An acidic protein surface made largely of loops poses a chemical problem: its carboxylates and backbone groups are well served by water, and a binder must replace the hydrogen bonds it displaces. The site on the target, a CdiI immunity protein domain-containing protein from Nocardioides, combined such loops with a stretch of helix.

Target sequence: MPHSDSRNGATQNLKHLIVAYFYEAWDEYEYSSWEEAVDDFVRRSPDMAPLVPSEIDTVLAEDQSDSELDDHLVSFGFSYSPPEGDRAWLLAVRDRIVEQRADA

Starting antibody Fv, numbered sequentially along each chain: VH: QVQLQESGPGLVKPSETLSVTCTVSGGSISRSNYLWGWIRQPPGKGLEWIGSISYSGTTYYNPSLKSRVTISVDTSKNQFSLKLSSVTAADTAVYYCARLHGNGSSSGSYYVPGYFDHWGQGTLVTVSS VL: DIQMTQSPSTLSASVGDSVTITCRASQSISHKLAWYQQKPGKAPKLLIYKALLLRSGVPSRFSGSGSGTEFTLTISSLQPDDFATYYCQQGYSFPLTFGQGTKLEIK

Structure prediction before any mutation:
């Protein structure tokens, strides 16, 4: 019955990014943009960050409707509401993490 | 912590303009992830959104009031203001300012709304001759 | 415009009860629903945002559920401080709209 638990296990690094960096008031003091938050995550979590792009691809493939994706992210406590929508935002996050590692 | 405080005359004559100013402290009004809103509540009644404004001046108004409402922002004073023209007794209400957690597009040309996470204490404005 | 309809309009309950307040949207609003508590003479206070997420500092006896068009606020083990009026609000699109309110009264 708890199918969300097995999906959460397969996406635990993405879940950590959302829980730790996109909580209530995440953008009030420490970060002025989601890009800054993601860059800080990459810098502080070198073991987790490389795993996030493939986890994003998994979530996007499994959650085919925008409603399913939004439900999934809210289940992680996702407090940000991207103007471009969750799907476009996750793609941007994936691309940014990949770019950061290529520059390293 | 951000705080909001309404100020303005508590009594306005019919047909004149109602004016309320909200002063923001403990945080900057100049943030792209927030809009600044006005909500009113007639005595004993529910909540009505009047409108909201971004720090850069993008406005959204309740269509029922749009012909009479102007919201403005003064980032140098960390303030935003409401003017409602041609008032009648039906405009008597508690007027609240509040911070709307909503996010702007990268261009700043539009905003997605959200929820009001901080409210002023409210100020009663009475329309009476 | 998106209409928000709350039920019931008035709810009587005793300390220790569990109650549920329902909010219905006239069209899908995804998870873009907030709940507020308002006591007489005070400003509304945000309790829940994105339908499910509890505001920091709000007691865990408050919980939200739903998405799309049907939403609930549940208050378990009512305390004296919980007797107030509750409003839902959609944050999906402008113009922003509130439900008409549910007054929770002591029985």
């Amino acid at each position: 019955m708890p199918h969300s638990d097995s999906r959460n296990g397969a996406t635990q690094n993405l879940k950590h990014l959302i829980v730790a960096y996109f909580y209530e008031a995440w953008d009030e003091y420490e970060y002025s943009s989601w890009e800054e938050a993601v860059d800080d995550f990459v810098r502080r979590s070198p073991d987790m960050a490389p795993l996030v792009p493939s986890e994003i691809d998994t979530v996007l493939a499994e959650d085919q409707s925008d409603s399913e994706l939004d439900d999934h992210l809210v289940s992680f406590g996702f407090s940000y509401s991207p103007p471009e929508g969750d799907r476009a935002w996750l793609l941007a996050v994936r691309d940014r993490i990949v770019e950061q590692r290529a520059d390293a | 912590q951000v705080q909001l405080q309404e100020s303005g005359p508590g009594l306005v004559k019919p047909s004149e303009t109602l004016s309320v100013t909200c002063t923001v402290s403990g945080g900057s009004i100049s943030r792209s992830n927030y809009l600044w809103g006005w909500i009113r509540q007639p005595p004993g009644k529910g909540l009505e959104w009047i409108g909201s404004i971004s720090y850069s001046g993008t406005t959204y108004y309740n269509p029922s009031l749009k012909s009479r409402v102007t919201i403005s922002v003064d980032t140098s004073k960390n303030q935003f203001s409401l003017k409602l023209s041609s008032v009648t007794a039906a405009d008597t209400a508690v007027y609240y300012c509040a911070r709307l957690h909503g996010n702007g597009s990268s261009s700043g040309s539009y905003y997605v709304p959200g929820y009001f996470d901080h409210w002023g204490q409210g100020t009663l404005v009475t329309v009476s001759s | 415009d998106i209409q928000m309809t709350q039920s019931p309009s008035t709810l009587s309950a005793s300390v220790g009860d569990s109650v549920t307040i329902t909010c219905r949207a006239s069209q899908s609003i995804s998870h873009k629903l907030a709940w507020y508590q308002q006591k007489p003479g005070k400003a509304p206070k945000l309790l829940i945002y994105k339908a499910l997420l509890l505001r920091s500092g709000v007691p865990s006896r408050f919980s939200g559920s739903g998405s799309g068009t049907e939403f609930t606020l549940t208050i378990s083990s009512l305390q004296p401080d919980d007797f107030a009026t509750y409003y839902c609000q959609q944050g999906y699109s402008f113009p922003l709209t509130f439900g008409q309110g549910t007054k929770l009264e002591i029985k």

All structures and outcomes were computed, and none was confirmed by experiment. Each variant was built from, and compared with, the best design so far, called the working design.

## Variant 1: CDR-H3

The changes were heavy-chain Asn103→Leu and Tyr110→Ile. Asn103 had rested against target Tyr80 and Pro83 and hydrogen-bonded to the Ser81 backbone, while Tyr110 grazed Pro83. Predicted binding dropped sharply. No reliable pose emerged, perhaps partly because a leucine side chain cannot form hydrogen bonds.

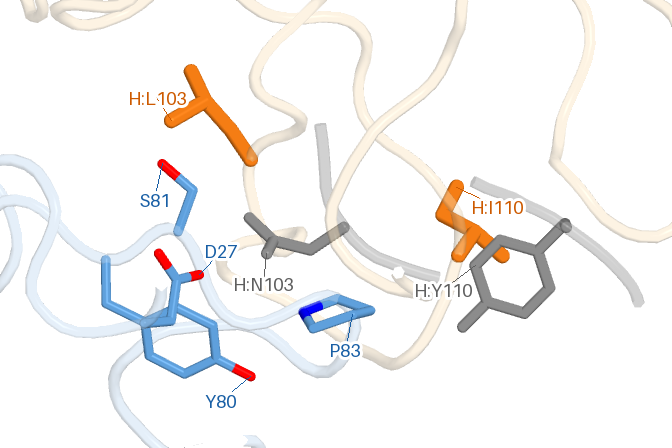
Heavy-chain Asn103→Leu and Tyr110→Ile overlaid on the earlier pose, with old side chains gray, new ones orange, and target Tyr80, Ser81 and Pro83 blue. Only one of the repeated predictions is pictured each time, with dashes for its possible hydrogen bonds; the discussion ignores those that don't recur across predictions.

## Variant 2: CDR-L2

Light-chain Leu53→Ile altered a residue lying against target Val74 and Gly77, and Ser56→Gly one whose backbone hydrogen-bonded to target Glu24. The binder bearing both greatly underperformed the working design in prediction. Its placement was uncertain; isoleucine's branching or glycine's flexibility may have disturbed the loop.

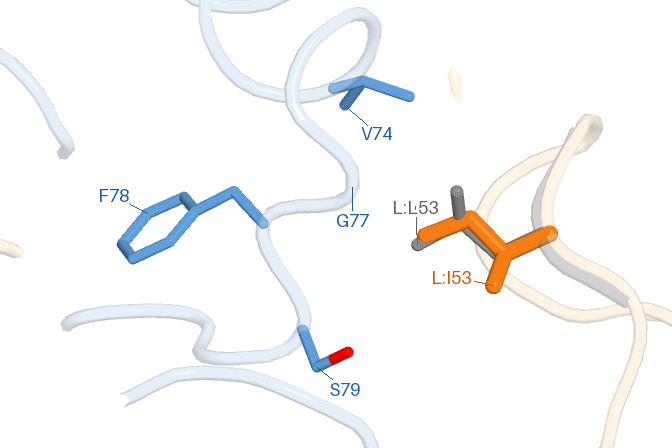
Light-chain Leu53→Ile overlaid near target Val74 and Gly77.

## Variant 3: Carboxylate partners

Heavy-chain Asn33→Tyr and light-chain Ser30→His and Ser56→Asn replaced hydrogen-bond partners of target Asp27, Asp70 and Glu24, respectively. The modelled hold on the target was much weaker. No dependable complex resulted, possibly because larger side chains did not fit these polar contacts.

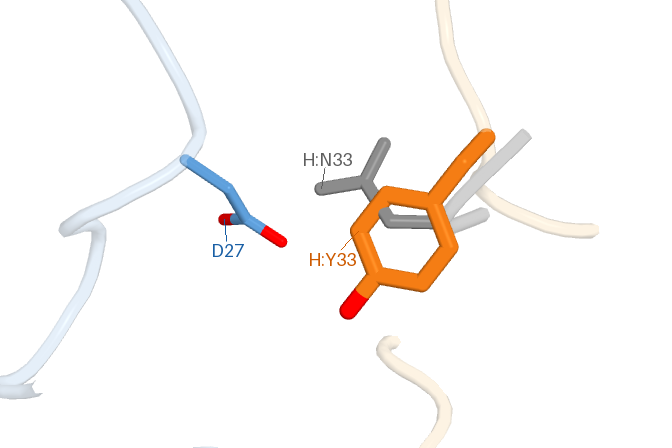
Heavy-chain Asn33→Tyr overlaid near target Asp27.

## Variant 4: Nonpolar size

Heavy-chain Val112→Phe enlarged a residue touching target Pro83, while light-chain Leu54→Val shortened one brushing target Glu24. The pair was a heavy loser for predicted binding. Crowding by phenylalanine was plausible, but there was no trustworthy pose to show it.

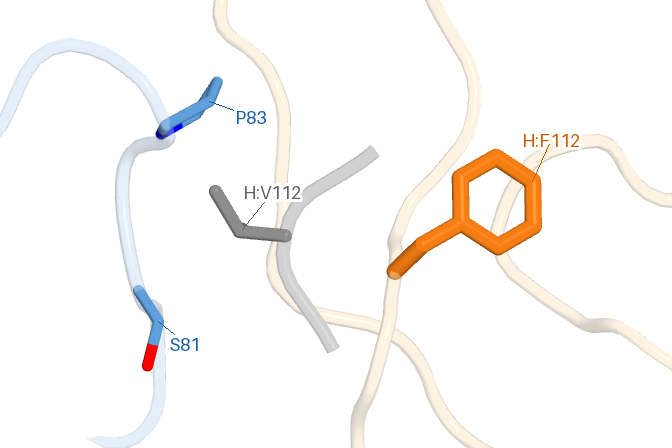
Heavy-chain Val112→Phe beside target Ser81 and Pro83.

## Variant 5: Glancing contacts

The changes were heavy-chain Tyr34→Gln and Ser105→Glu. Tyr34 had skimmed target Asp27 and Glu28, and Ser105 target Pro83. Together they greatly weakened computed binding. The geometry was unresolved, although an added carboxylate may have been repelled by the acidic surface.

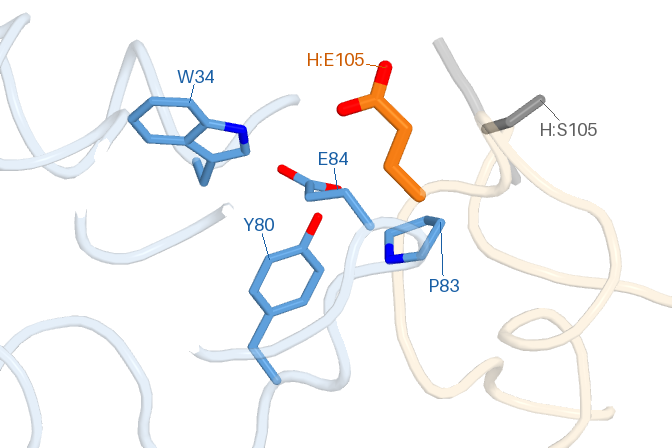
Heavy-chain Ser105→Glu overlaid near target Pro83 and Glu84.

## Variant 6: A ring and a glycine

Heavy-chain Tyr34→Ala removed the ring near target Asp27 and Glu28, and Gly104→Asn added a side chain near target Pro83. The variant showed far poorer predicted binding and no credible pose. Such faint original contacts did not explain the loss.

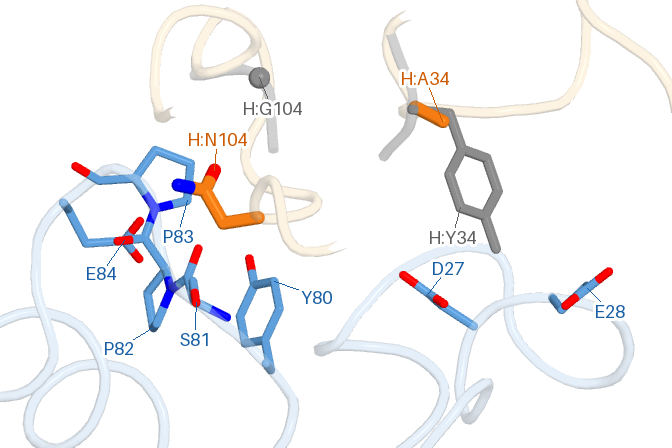
Heavy-chain Gly104→Asn and Tyr34→Ala overlaid near target Asp27, Glu28 and Pro83.

## Variant 7: Light-chain rings

Light-chain His31→Asn came with Tyr49→Arg. His31 had hydrogen-bonded to target Asp71 and touched Val74, while Tyr49, in the framework, lay against target Glu24 and Ser79 and hydrogen-bonded to the latter. Modelled binding fell steeply. The binder could not be placed with confidence, suggesting that one or both flat rings provided useful packing.

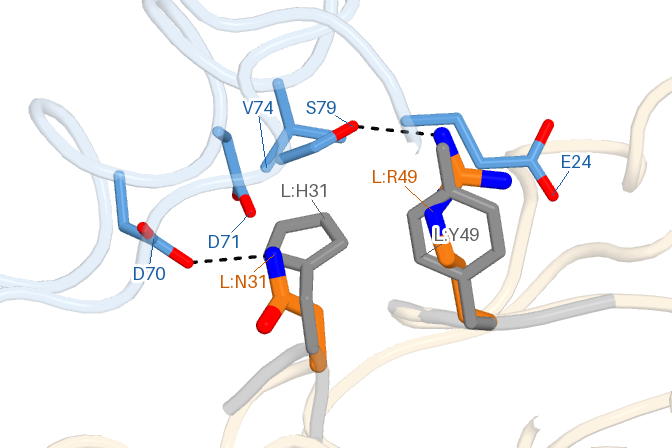
Light-chain Tyr49→Arg and His31→Asn beside target Glu24, Asp71, Val74 and Ser79.

## Variant 8: CDR-H3 and the framework

Heavy-chain Gly104→Ile and Tyr115→Asn replaced residues that grazed target Pro83 and Ser79, respectively, and light-chain Tyr49→His altered the partner of target Glu24 and Ser79. The binder bearing all three was predicted to outperform the working design, and replaced it.

His49 still rested on target Ser79 but lost the hydrogen bond and the Glu24 contact. Ile104 only brushed target Pro83, and Asn115 made no steady contact. Elsewhere, heavy-chain Tyr110 gained a hydrogen bond to the target Pro83 backbone, light-chain His31 reached target Asp70, and heavy-chain Arg31 stopped packing against target Glu28. The benefit may therefore have come from a resettled interface, with no single change identifiable as the cause.

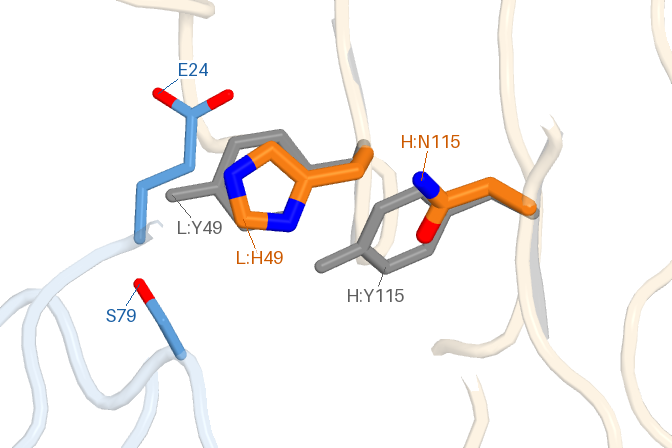
Light-chain Tyr49→His and heavy-chain Tyr115→Asn beside target Glu24 and Ser79.

## Variant 9: Charge beside the helix

Heavy-chain Ser32→Val and light-chain Leu54→Ile altered marginal contacts with target Ser32 and Glu24, while light-chain His31→Glu replaced the partner of target Asp70, Asp71 and Val74. The predicted hold was far weaker, with no settled pose. Repulsion between the glutamate and the two aspartates was a likely contributor.

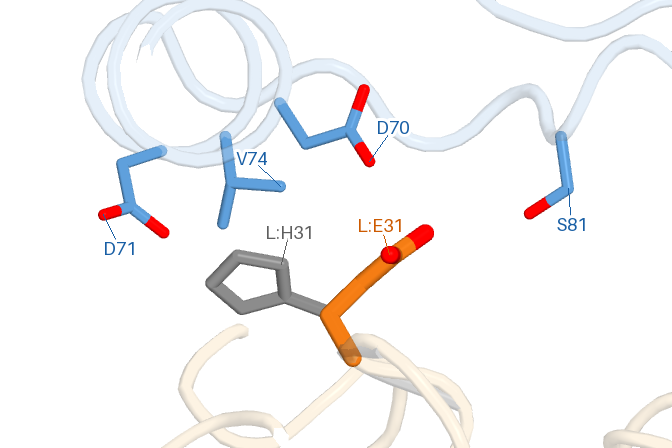
Light-chain His31→Glu overlaid near target Asp70, Asp71 and Val74.

## Variant 10: Along the target loop

Heavy-chain Tyr110→Gly accompanied light-chain Lys32→Leu and the reversion His49→Tyr. The old residues had, respectively, hydrogen-bonded to target Pro83, grazed Ser81 and rested on Ser79. The combination was a marked loser for computed binding. No convincing complex formed, perhaps because glycine left nothing to cover target Pro83.

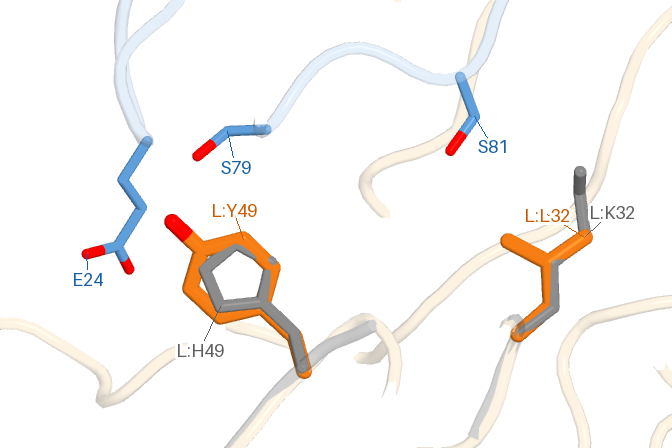
Light-chain His49→Tyr and Lys32→Leu overlaid near target Glu24, Ser79 and Ser81.

## Variant 11: A backbone partner

Heavy-chain Arg31→Asn came with the reversion Asn115→Tyr. Arg31 had hydrogen-bonded to the backbone of target Asp27, Glu28 and Tyr31, whereas Asn115 had no lasting partner. The changes severely weakened predicted binding and left the pose uncertain. Asparagine probably lacked arginine's reach, though the reversion may also have mattered.

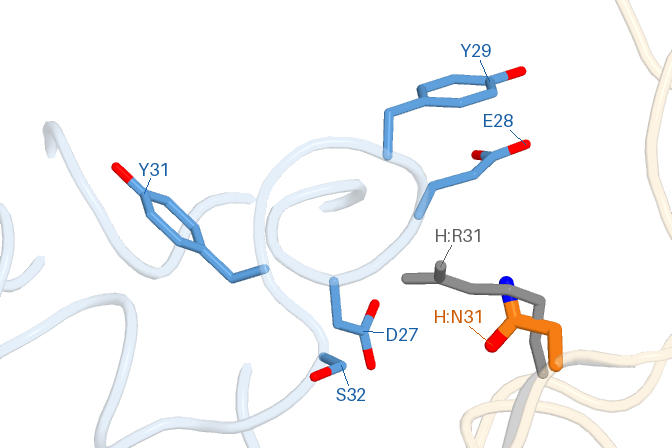
Heavy-chain Arg31→Asn overlaid near target Asp27, Glu28 and Tyr31.

## Variant 12: Aromatic replacements

The changes were heavy-chain Arg99→His and Asn103→Tyr with light-chain Leu53→Tyr. Arg99 had formed a salt bridge with target Glu28, Asn103 had met target Tyr80, Ser81 and Pro83, and Leu53 had covered target Val74 and Gly77. In prediction, this binder fell far short of the working design. Without a reliable pose, the lost salt bridge and the added bulk both remained possible causes.

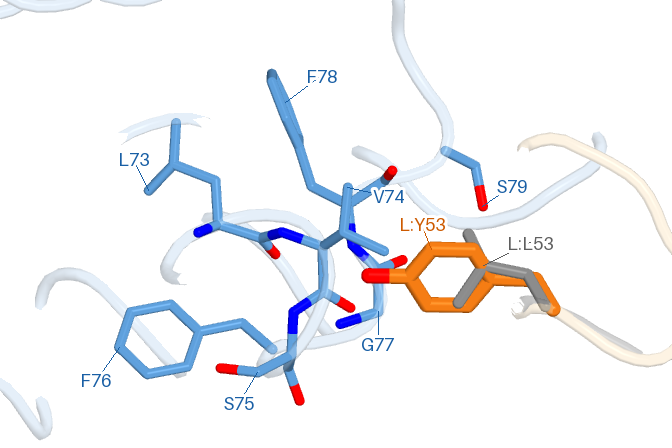
Light-chain Leu53→Tyr overlaid near target Val74 and Gly77.

## Variant 13: Charges in CDR-H3

Heavy-chain Asn103→Asp and Tyr110→Arg replaced hydrogen-bond partners of the target Ser81 and Pro83 backbones, and light-chain Lys32→His altered a faint contact with target Ser81. Modelled binding dropped, though less drastically than in the earlier losses.

Both hydrogen bonds survived, His32 still grazed target Ser81, and the heavy-chain Ile104 backbone gained a bond to target Tyr80. However, heavy-chain Arg31 lost its bond to target Tyr31, and Asp103 sat close to target Asp27. Repulsion between those like charges probably outweighed the gain.

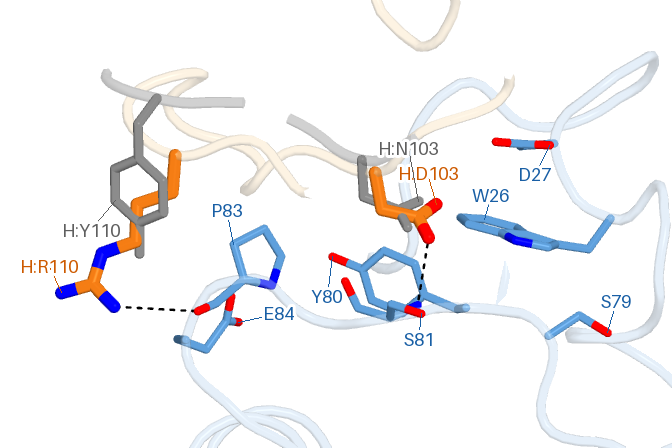
Heavy-chain Asn103→Asp and Tyr110→Arg beside target Asp27, Tyr80, Ser81 and Pro83.

## Variant 14: Ring and charge in CDR-H3

Heavy-chain Asn103→Tyr was paired with Tyr110→Arg. Asn103 had contacted target Tyr80, Ser81 and Pro83, and Tyr110 target Pro83. The binder bearing this pair outperformed the working design in prediction, and both changes were carried forward.

Tyr103 gave up the bond to the target Ser81 backbone but kept the packing, and it extended to target Trp26 and Asp27, touching and hydrogen-bonding to both. Arg110 lay against target Pro83 without a hydrogen bond. Heavy-chain Asn33 gained a bond to the target Asp27 backbone, and heavy-chain Val112 met target Ser81.

Because Arg110 was also present in variant 13, tyrosine's bridging of two target loops was the likelier source of the gain, although it was never tested alone. Its accompanying changes in variant 12 may have masked that benefit.

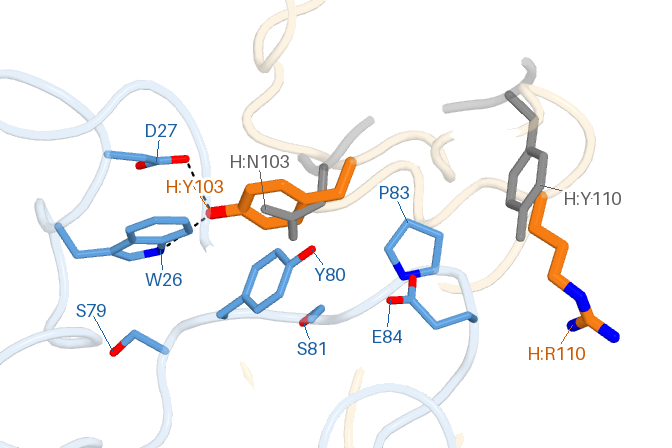
Heavy-chain Asn103→Tyr and Tyr110→Arg beside target Trp26, Asp27, Tyr80, Ser81 and Pro83.

## Variant 15: Nonpolar replacements

Heavy-chain Arg31→Phe and Ser105→Ile joined light-chain Lys50→Ile. Arg31 had hydrogen-bonded to the target backbone at Asp27 and Glu28, and Lys50 at Phe78 and Tyr80, while Ser105 touched target Pro83. The computed hold was much weaker. No clear pose was found, plausibly because nonpolar side chains left target backbone carbonyls without donors.

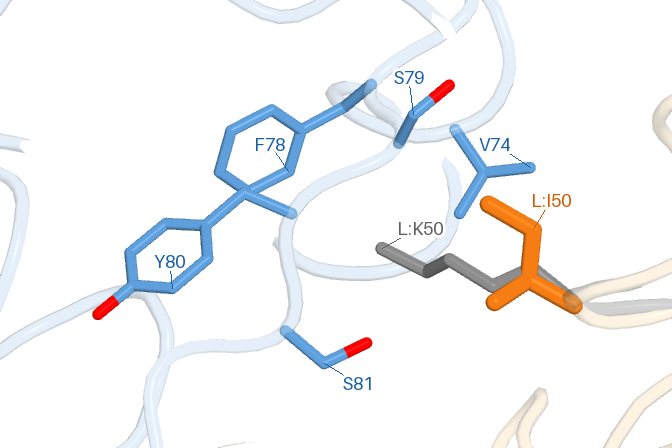
Light-chain Lys50→Ile overlaid near target Phe78, Ser79 and Tyr80.

## Variant 16: The leucine pair

Light-chain Leu52→Phe and Leu53→Glu replaced the leucines covering target Val74, and heavy-chain Asn33→Ser shortened a hydrogen-bond partner of target Asp27. The set was a decided loser for predicted binding. Its placement was unreliable, but a charge against a nonpolar patch would be expected to cost binding, as might the shorter donor.

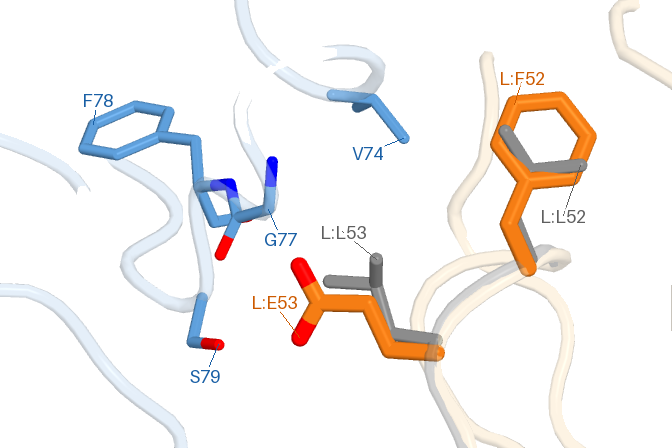
Light-chain Leu53→Glu and Leu52→Phe overlaid near target Val74 and Gly77.

## What the target wanted

The best design was variant 14, predicted to bind far better than the start. It carried heavy-chain Asn103→Tyr, Gly104→Ile, Tyr110→Arg and Tyr115→Asn, together with light-chain Tyr49→His.

Final sequence: VH: QVQLQESGPGLVKPSETLSVTCTVSGGSISRSNYLWGWIRQPPGKGLEWIGSISYSGTTYYNPSLKSRVTISVDTSKNQFSLKLSSVTAADTAVYYCARLHGYISSSGSRYVPGNFDHWGQGTLVTVSS VL: DIQMTQSPSTLSASVGDSVTITCRASQSISHKLAWYQQKPGKAPKLLIHKALLLRSGVPSRFSGSGSGTEFTLTISSLQPDDFATYYCQQGYSFPLTFGQGTKLEIK

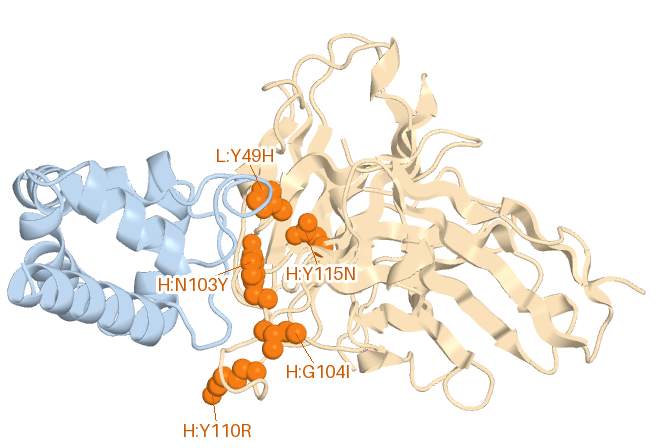
The whole final complex, with the target pale blue, the binder pale orange and side chains that differ from the start as orange spheres.

The predictions favored hydrogen-bond donors and positive charges facing the target's acids. Heavy-chain Arg31, Asn33, Arg99 and His101 served target Asp27 and Glu28, light-chain Ser30 and His31 served target Asp70 and Asp71, and light-chain Arg55 and the Ser56 backbone served target Glu24. Light-chain Lys50 supplied a long donor to exposed target backbone.

For packing, they favored light-chain leucines 52 and 53 over target Val74, a histidine ring at light-chain 49 against target Ser79, and a substantial side chain at heavy-chain 110 against target Pro83. At heavy-chain 103 they favored a ring able to span both target loops and hydrogen-bond as well.

Because changes always came in groups, the cautions remained inferences: avoid carboxylates beside the target's acids, short or nonpolar replacements for the long donors, and charge or altered shape in the leucine pair.